Q: What surface does this 92-residue minibinder cover on its target, an AMP-binding enzyme from Mycobacterium marinum?

The target sequence, possibly a single domain of the enzyme: QYLGRADEQVKIRGYRIECGEVTAALTALDGVEQAIVIARDDTPGQPRLVAYYTTTSGTRLDTTDIRTSLSQVLPPYMVPAAFIEIDQLPL

The starting binder: DTLVEIAEEIIALAEEIIKEDERKGDRENAKNMKSIKRVVKRILRAARRNDDEARRRYYRKVLKRILKNIRRKFSGDFGDKIDKLIERIEDD

Predicted structure:
Amino acid sequence: QYLGRADEQVKIRGYRIECGEVTAALTALDGVEQAIVIARDDTPGQPRLVAYYTTTSGTRLDTTDIRTSLSQVLPPYMVPAAFIEIDQLPL
Amino acid sequence: DTLVEIAEEIIALAEEIIKEDERKGDRENAKNMKSIKRVVKRILRAARRNDDEARRRYYRKVLKRILKNIRRKFSGDFGDKIDKLIERIEDD
């Protein structure tokens, strides 16, 4: 069983987004070891995509580069609002 | 067009894997494979629109990484098919 599953379809600014698709695209980038993308509703009524990811050993990834890379695969509305590097996925 | 052909074959392979996952009741893997299929379909559409050569090389890297990520989960026939696709990307 994958620990990085994101099985919800969410609405963000009128777009239906499959979090799992964004997770799959992010996990396919060079330097990303594991990732999960979730929709967070920190401000009620304004959900946004947040990406949590780990990097391969010895790799540093610039958030700007990650956004650029995702934009080549995904339309702009699917690119996460925030990217948070962590040591390991919590699940 | 090699990029298009590889993307089409990954999609077909993902569909085979999804059928097997659903037959076995592995709903989690089937869902993950459906997500992967969606990403590859986006790459396929972009490749058909004659994107520039640098972007097409980037897409090959993404497809290879996708194949390597899913390779770890399979043995037997699916693993063999994944290995052949990785070889085609690396030979190109």

A: Its second and third helices lie across two target helices and the adjoining loops. One target helix presents Glu21 beside a small-residue patch of Ala24, Ala25 and Ala28, and the other carries Ser69, Gln72 and Val73. Every structure and binding effect here is computed rather than measured. Each round alters the parent sequence, meaning the best design so far.

Q: The first round changes binder lysine 31 to glutamate and isoleucine 36 to valine. What happens?

A: Predicted binding is greatly reduced, and no reliable complex emerges. Binder Lys31, in the second helix, forms a salt bridge with target Asp7, which glutamate would repel. Nearby Ile36 only grazes target Ala24. Charge reversal is a plausible cause, but the substitutions are not tested apart, and both are dropped.

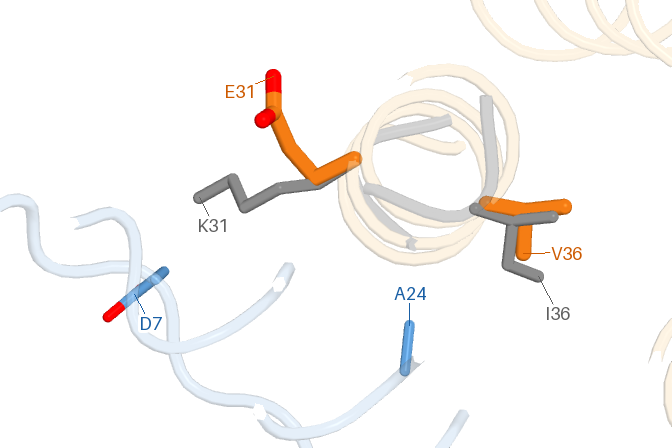
Lysine 31 to glutamate and isoleucine 36 to valine on the parent's pose near target Asp7 and Ala24, with old side chains gray, new ones orange and target residues blue. Here and below, any dashes link polar atoms that lie close in one sampled model; the text counts only contacts that most of the models share.

Q: What about arginine 38 to aspartate with tyrosine 58 to glycine?

A: The variant scores far below the parent and finds no convincing position on the target. Binder Arg38 rests against target Glu21. Tyr58, in the binder's third helix, lies against target Ser69 and Gln72 and hydrogen-bonds to the Ser69 backbone. Glycine removes that whole side chain, and both new residues are poor helix formers, so either could contribute. The parent stays.

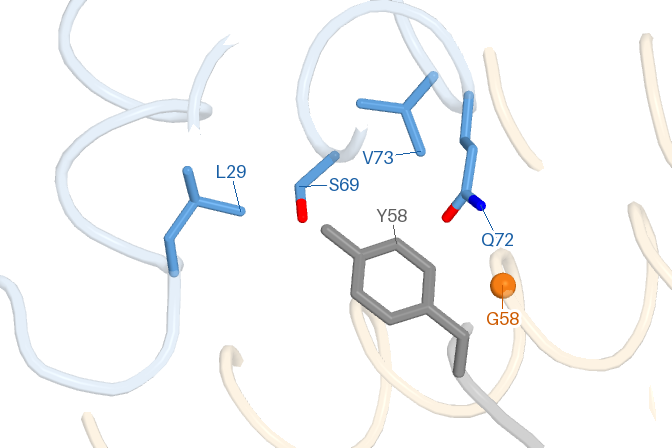
Tyrosine 58 to glycine, with target Leu29, Ser69, Gln72 and Val73.

Q: And valine 62 to methionine?

A: The predicted effect is positive. Val62, in the binder's third helix, hardly reaches target Ala28, whereas the longer, flexible methionine settles against target Val73, probably filling a hydrophobic gap. Binder Arg42 now also touches Val73, and Arg55 and Tyr59 gain contacts with target Gln72, although Arg65 loses its hydrogen bond to the target's Leu29 backbone. Met62 joins the parent sequence.

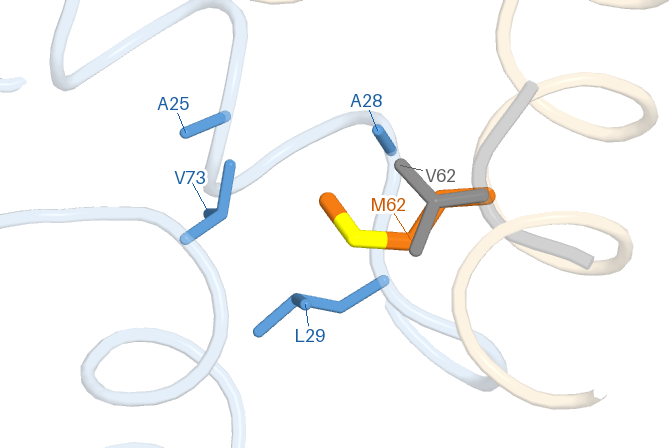
Valine 62 to methionine, with target Ala25, Ala28, Leu29 and Val73.

Q: How does arginine 42 to methionine fare alongside methionine 62 to leucine?

A: This pair is much less likely to bind, by the model, which cannot place it with confidence. Binder Arg42 makes a salt bridge with target Glu21 and, like Met62, leans on target Val73. Methionine cannot supply that charge, and branched leucine has a shorter reach than Met62. Either loss might matter, and neither substitution is kept.

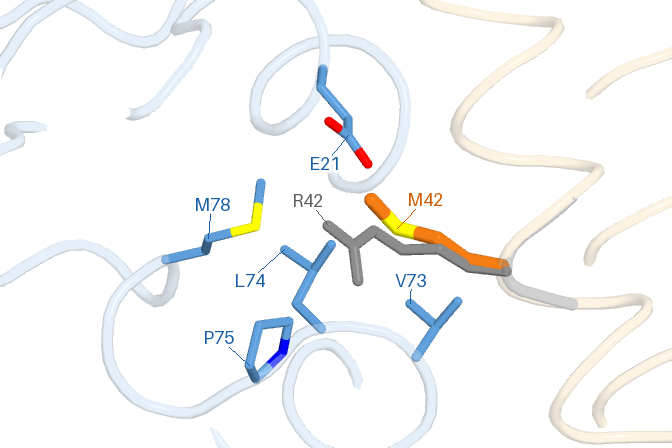
Arginine 42 to methionine on the parent's pose, with target Glu21, Val73 and Pro75.

Q: What does arginine 65 to tryptophan do?

A: It is expected to reduce affinity sharply, and the modelled complex becomes uncertain. Binder Arg65 stretches from the third helix across target Ala28 to hydrogen-bond with the backbone of target Val32. A rigid, bulky ring probably cannot deliver a hydrogen-bond donor to that loop as a slender, charged chain does. Arginine stays for this round.

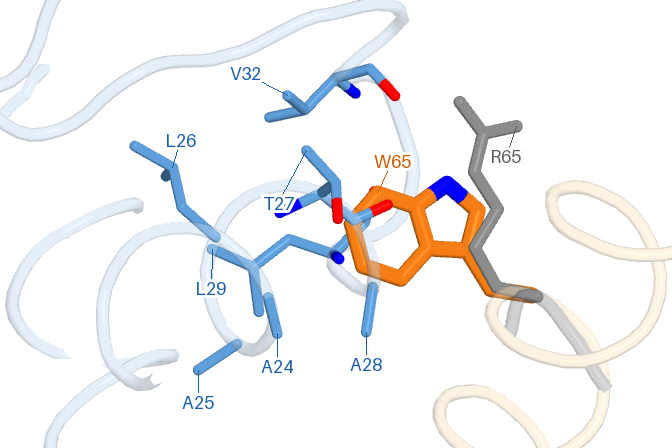
Arginine 65 to tryptophan on the parent's pose, with target Thr27, Ala28, Leu29 and Val32.

Q: And lysine 61 to arginine together with arginine 65 to lysine?

A: Predicted binding is improved. Binder Lys61, in the third helix, has no lasting contact, but arginine there forms a salt bridge with target Asp30. Lys65 still covers target Ala28 and hydrogen-bonds to the backbones of both Thr27 and Val32. Positive groups seem to suit this acidic loop and its exposed carbonyls. The credit cannot be divided, and both enter the parent sequence.

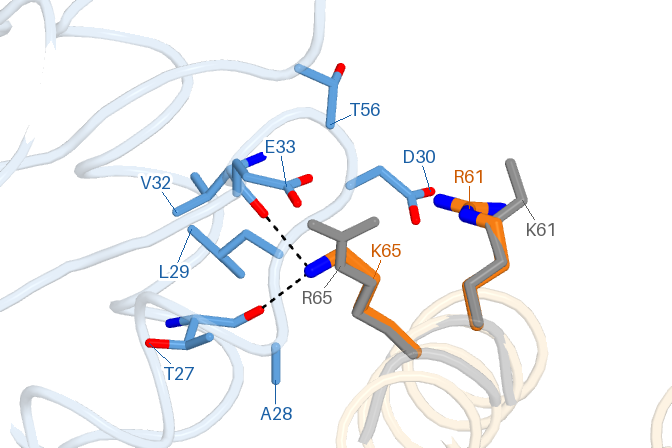
Lysine 61 to arginine and arginine 65 to lysine, with target Thr27, Ala28, Asp30 and Val32.

Q: What follows from arginine 55 to lysine?

A: Predicted binding is essentially unchanged. Binder Arg55, in the third helix, hydrogen-bonds to target Gln72, while the shorter lysine just brushes it. That bond appears to contribute little, and the parent keeps arginine.

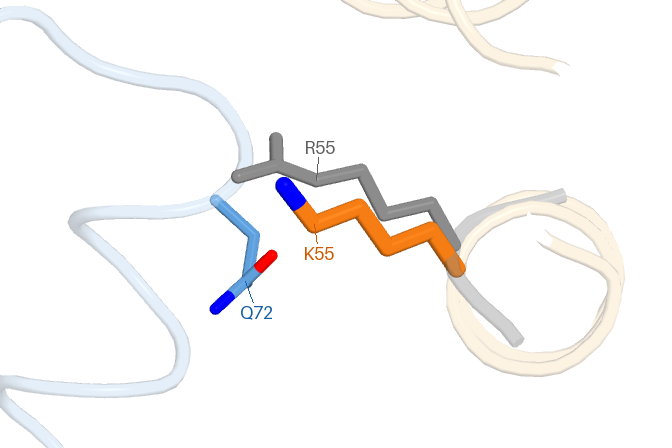
Arginine 55 to lysine, with target Gln72.

Q: How about alanine 46 to lysine with tyrosine 58 to phenylalanine?

A: The variant scores above the parent. Binder Ala46, in the second helix, makes no stable contact, but lysine reaches target Val73, presumably using the hydrocarbon part of its chain. Phe58 gives up tyrosine's hydrogen bond, stays against target Ser69 and Gln72, and adds Leu29. Binder Met62 also gains target Ala25, while Tyr59 no longer lies as closely against Gln72. Broader nonpolar contact may explain the gain, though neither substitution is isolated. Both are carried forward.

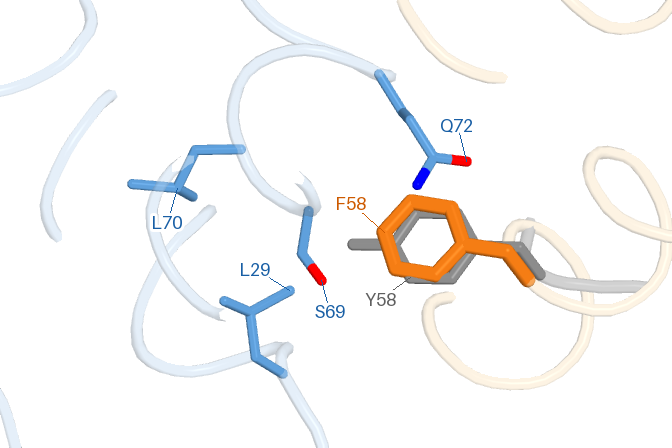
Tyrosine 58 to phenylalanine, with target Leu29, Ser69, Leu70 and Gln72.

Q: What comes of phenylalanine 58 to lysine and lysine 65 to tyrosine?

A: The predicted effect is strongly negative, with no dependable binding arrangement. Lysine at binder position 58 would bring a charge to the spot where a ring meets target Leu29. Tyrosine at 65 replaces the amine that bonds to the target's Thr27 and Val32 backbones. Both are plausible mismatches, and the parent stands.

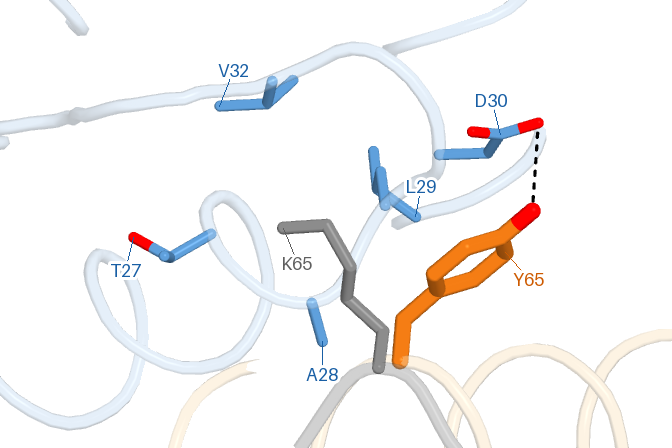
Lysine 65 to tyrosine, with target Thr27, Ala28, Leu29 and Val32.

Q: And arginine 27 to valine with lysine 65 to leucine?

A: Predicted binding falls steeply, and the model settles on no clear complex. Binder Arg27, in the second helix, has no persistent target contact, whereas Lys65 bonds to the target's backbone, which leucine's side chain cannot do. Suspicion falls on position 65, though this pair alone cannot establish it. Both are discarded.

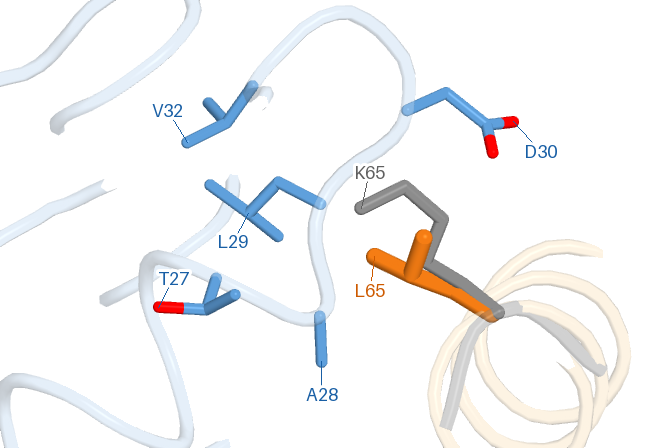
Lysine 65 to leucine on the parent's pose, with target Thr27, Ala28, Asp30 and Val32.

Q: What does lysine 65 to leucine do by itself?

A: It too scores far below the parent, again without a trustworthy complex, so this substitution suffices for the loss. Leucine could in principle cover target Ala28 and Leu29, but offers nothing to the Thr27 and Val32 carbonyls. Together with the tryptophan result, this suggests that the position needs a flexible, positive donor. Binder Lys65 remains.

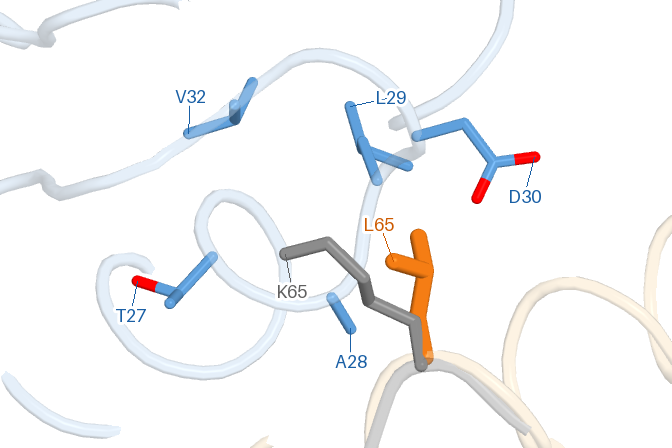
Lysine 65 to leucine alone, on the parent's pose, with target Thr27, Ala28, Leu29 and Val32.

Q: What about isoleucine 36 to tyrosine and lysine 37 to leucine?

A: The predicted effect is neutral. In the binder's second helix, Tyr36 rests on target Ala24, which isoleucine only skims, and neither residue at 37 engages the target. Meanwhile binder Lys65 loses contact with target Leu29. The changes may offset each other or simply matter little, and they are not retained.

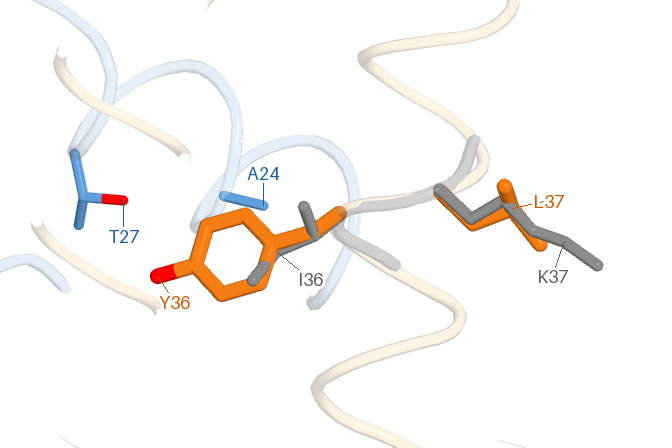
Isoleucine 36 to tyrosine and lysine 37 to leucine, with target Ala24 and Thr27.

Q: And lysine 46 to arginine?

A: The binder is far less likely to bind, by the model. Lys46 lies against target Val73, but arginine forms a salt bridge with target Glu21 and touches Pro75, and the binder shifts. Its Ser35, Arg38 and Arg55 find new contacts with target Asp7, Glu18 and the Gln72 backbone, respectively. However, Arg38 leaves Glu21, and binder Val39 lifts off target Ala24 and Ala25. The new polar links apparently fail to repay the lost fit over the alanines, so lysine stays.

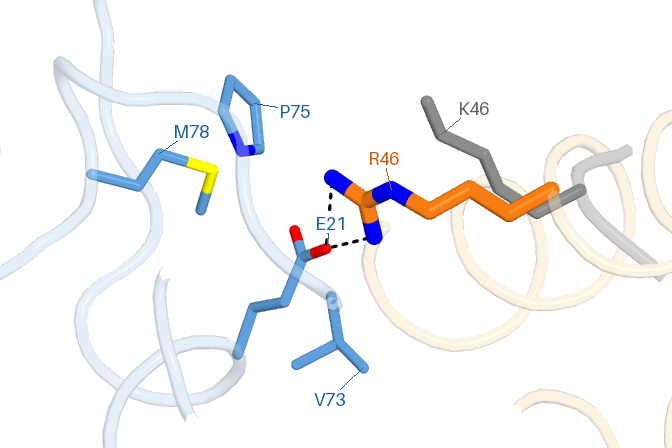
Lysine 46 to arginine, with the parent laid onto the variant's pose near target Glu21, Val73 and Pro75.

Q: How do arginine 45 to alanine and tyrosine 59 to phenylalanine fare?

A: They score about level with the parent. Binder position 45, in the second helix, makes no regular contact with either side chain. Tyr59, in the third, hydrogen-bonds to the target's Gln72 backbone, while phenylalanine lacks the hydroxyl and scarcely meets Gln72. This bond also looks dispensable, and the parent is left as it is.

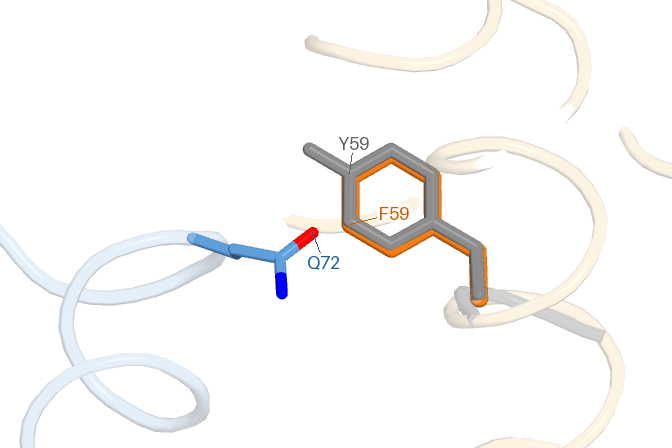
Tyrosine 59 to phenylalanine, with target Gln72.

Q: What happens with lysine 73 to leucine?

A: Predicted binding is much the same. Neither side chain at this position in the binder's third helix holds a contact with the target, so the added hydrophobicity probably has nothing to act on. It is not adopted.

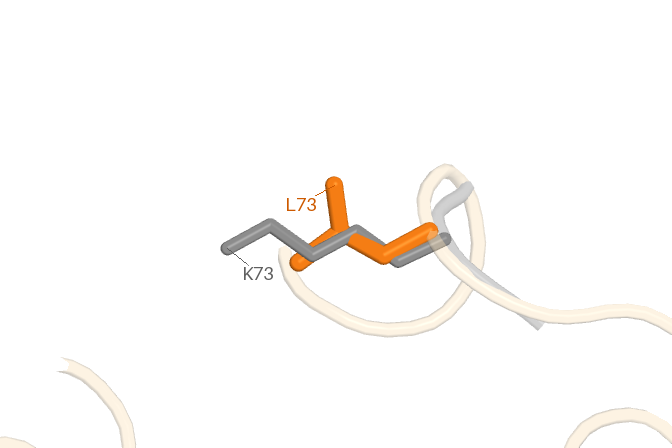
Lysine 73 to leucine, with no target residue near enough to be drawn.

Q: And arginine 27 to histidine with arginine 38 to glutamate?

A: Little change in affinity is expected. Binder position 27 stays clear of the target, and Glu38 rests against target Glu21 as arginine does, despite the like charges. Position 38 therefore seems not to need a positive charge, which makes glycine 58 the likelier culprit in the second round, although aspartate is shorter than glutamate and may behave differently. The parent keeps both arginines.

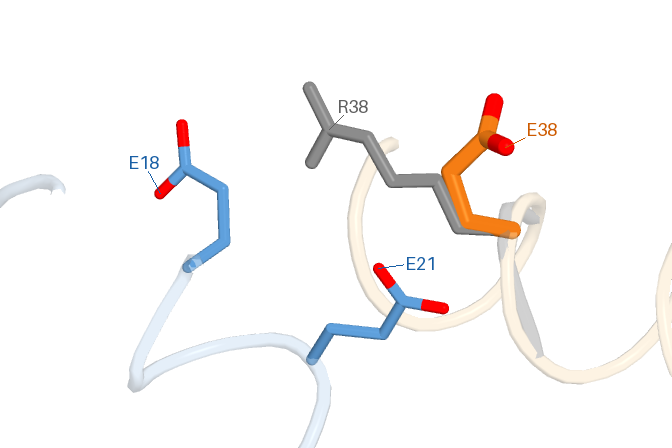
Arginine 38 to glutamate, with target Glu18 and Glu21.

Q: What about arginine 27 to phenylalanine with phenylalanine 58 to leucine?

A: The model finds this variant about as likely to bind as the parent. Binder Phe27 makes no lasting contact, and Leu58 stays against target Ser69 and Gln72 but loses Leu29. Elsewhere, binder Tyr59 and Met62 gain contact with target Gln72 and Ala28, respectively. Binder Lys65 trades side-chain packing on target Leu29 for a bond to its backbone, and Asn69 loses its bond to target Thr27. Hydrophobic bulk at 58 apparently serves even without a ring. The parent is retained.

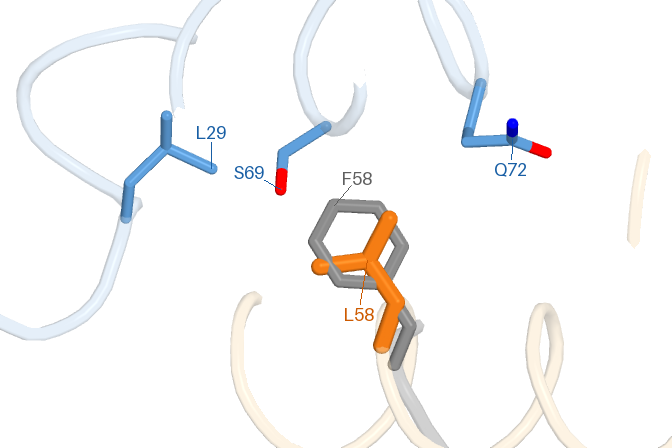
Phenylalanine 58 to leucine, with target Leu29, Ser69 and Gln72.

Q: Which design is best overall?

A: The one from the eighth round, which carries Lys46, Phe58, Arg61, Met62 and Lys65. Its predicted binding is greatly improved over the start, and its interface is modelled with confidence.

Its sequence: DTLVEIAEEIIALAEEIIKEDERKGDRENAKNMKSIKRVVKRILRKARRNDDEARRRFYRRMLKKILKNIRRKFSGDFGDKIDKLIERIEDD

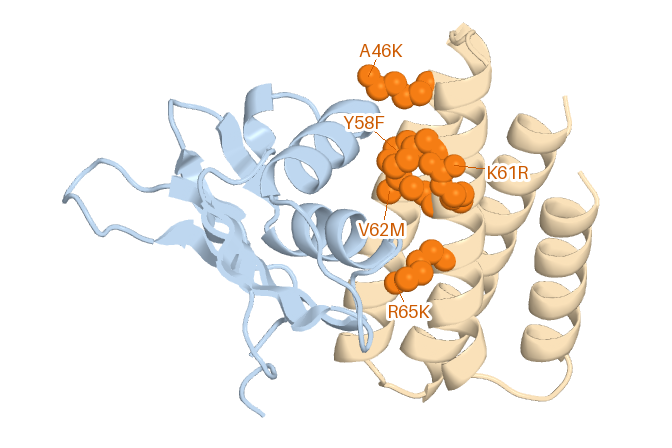
The final complex, with the target pale blue, the binder pale orange and side chains that differ from the start shown as orange spheres.

Q: So what does this target want from a binder?

A: The predictions favor nonpolar contact in the middle and positive side chains around it. Binder Met62 reaches target Ala25, Leu29 and Val73, while Val39 and Ile66 cover the alanine patch. Position 58 suits a sizeable hydrophobic residue, such as phenylalanine or leucine, against target Ser69 and Gln72.

Around these, binder Arg42 pairs with target Glu21, Arg61 pairs with Asp30, and Lys46 lies on Val73, though their individual contributions are not isolated. The clearest preference is for a flexible, positive donor at binder position 65, where lysine bonds to the target's Thr27 and Val32 backbones, with binder Asn69 also reaching Thr27.

The predictions argue against leucine or aromatic rings at 65 and arginine at 46. From paired substitutions only, they also caution against glycine or lysine at 58, removing the charge at 42 and reversing it at 31. Changes at binder positions 37, 45 and 73, or to the hydrogen bonds from 55 and 59, are predicted to matter little.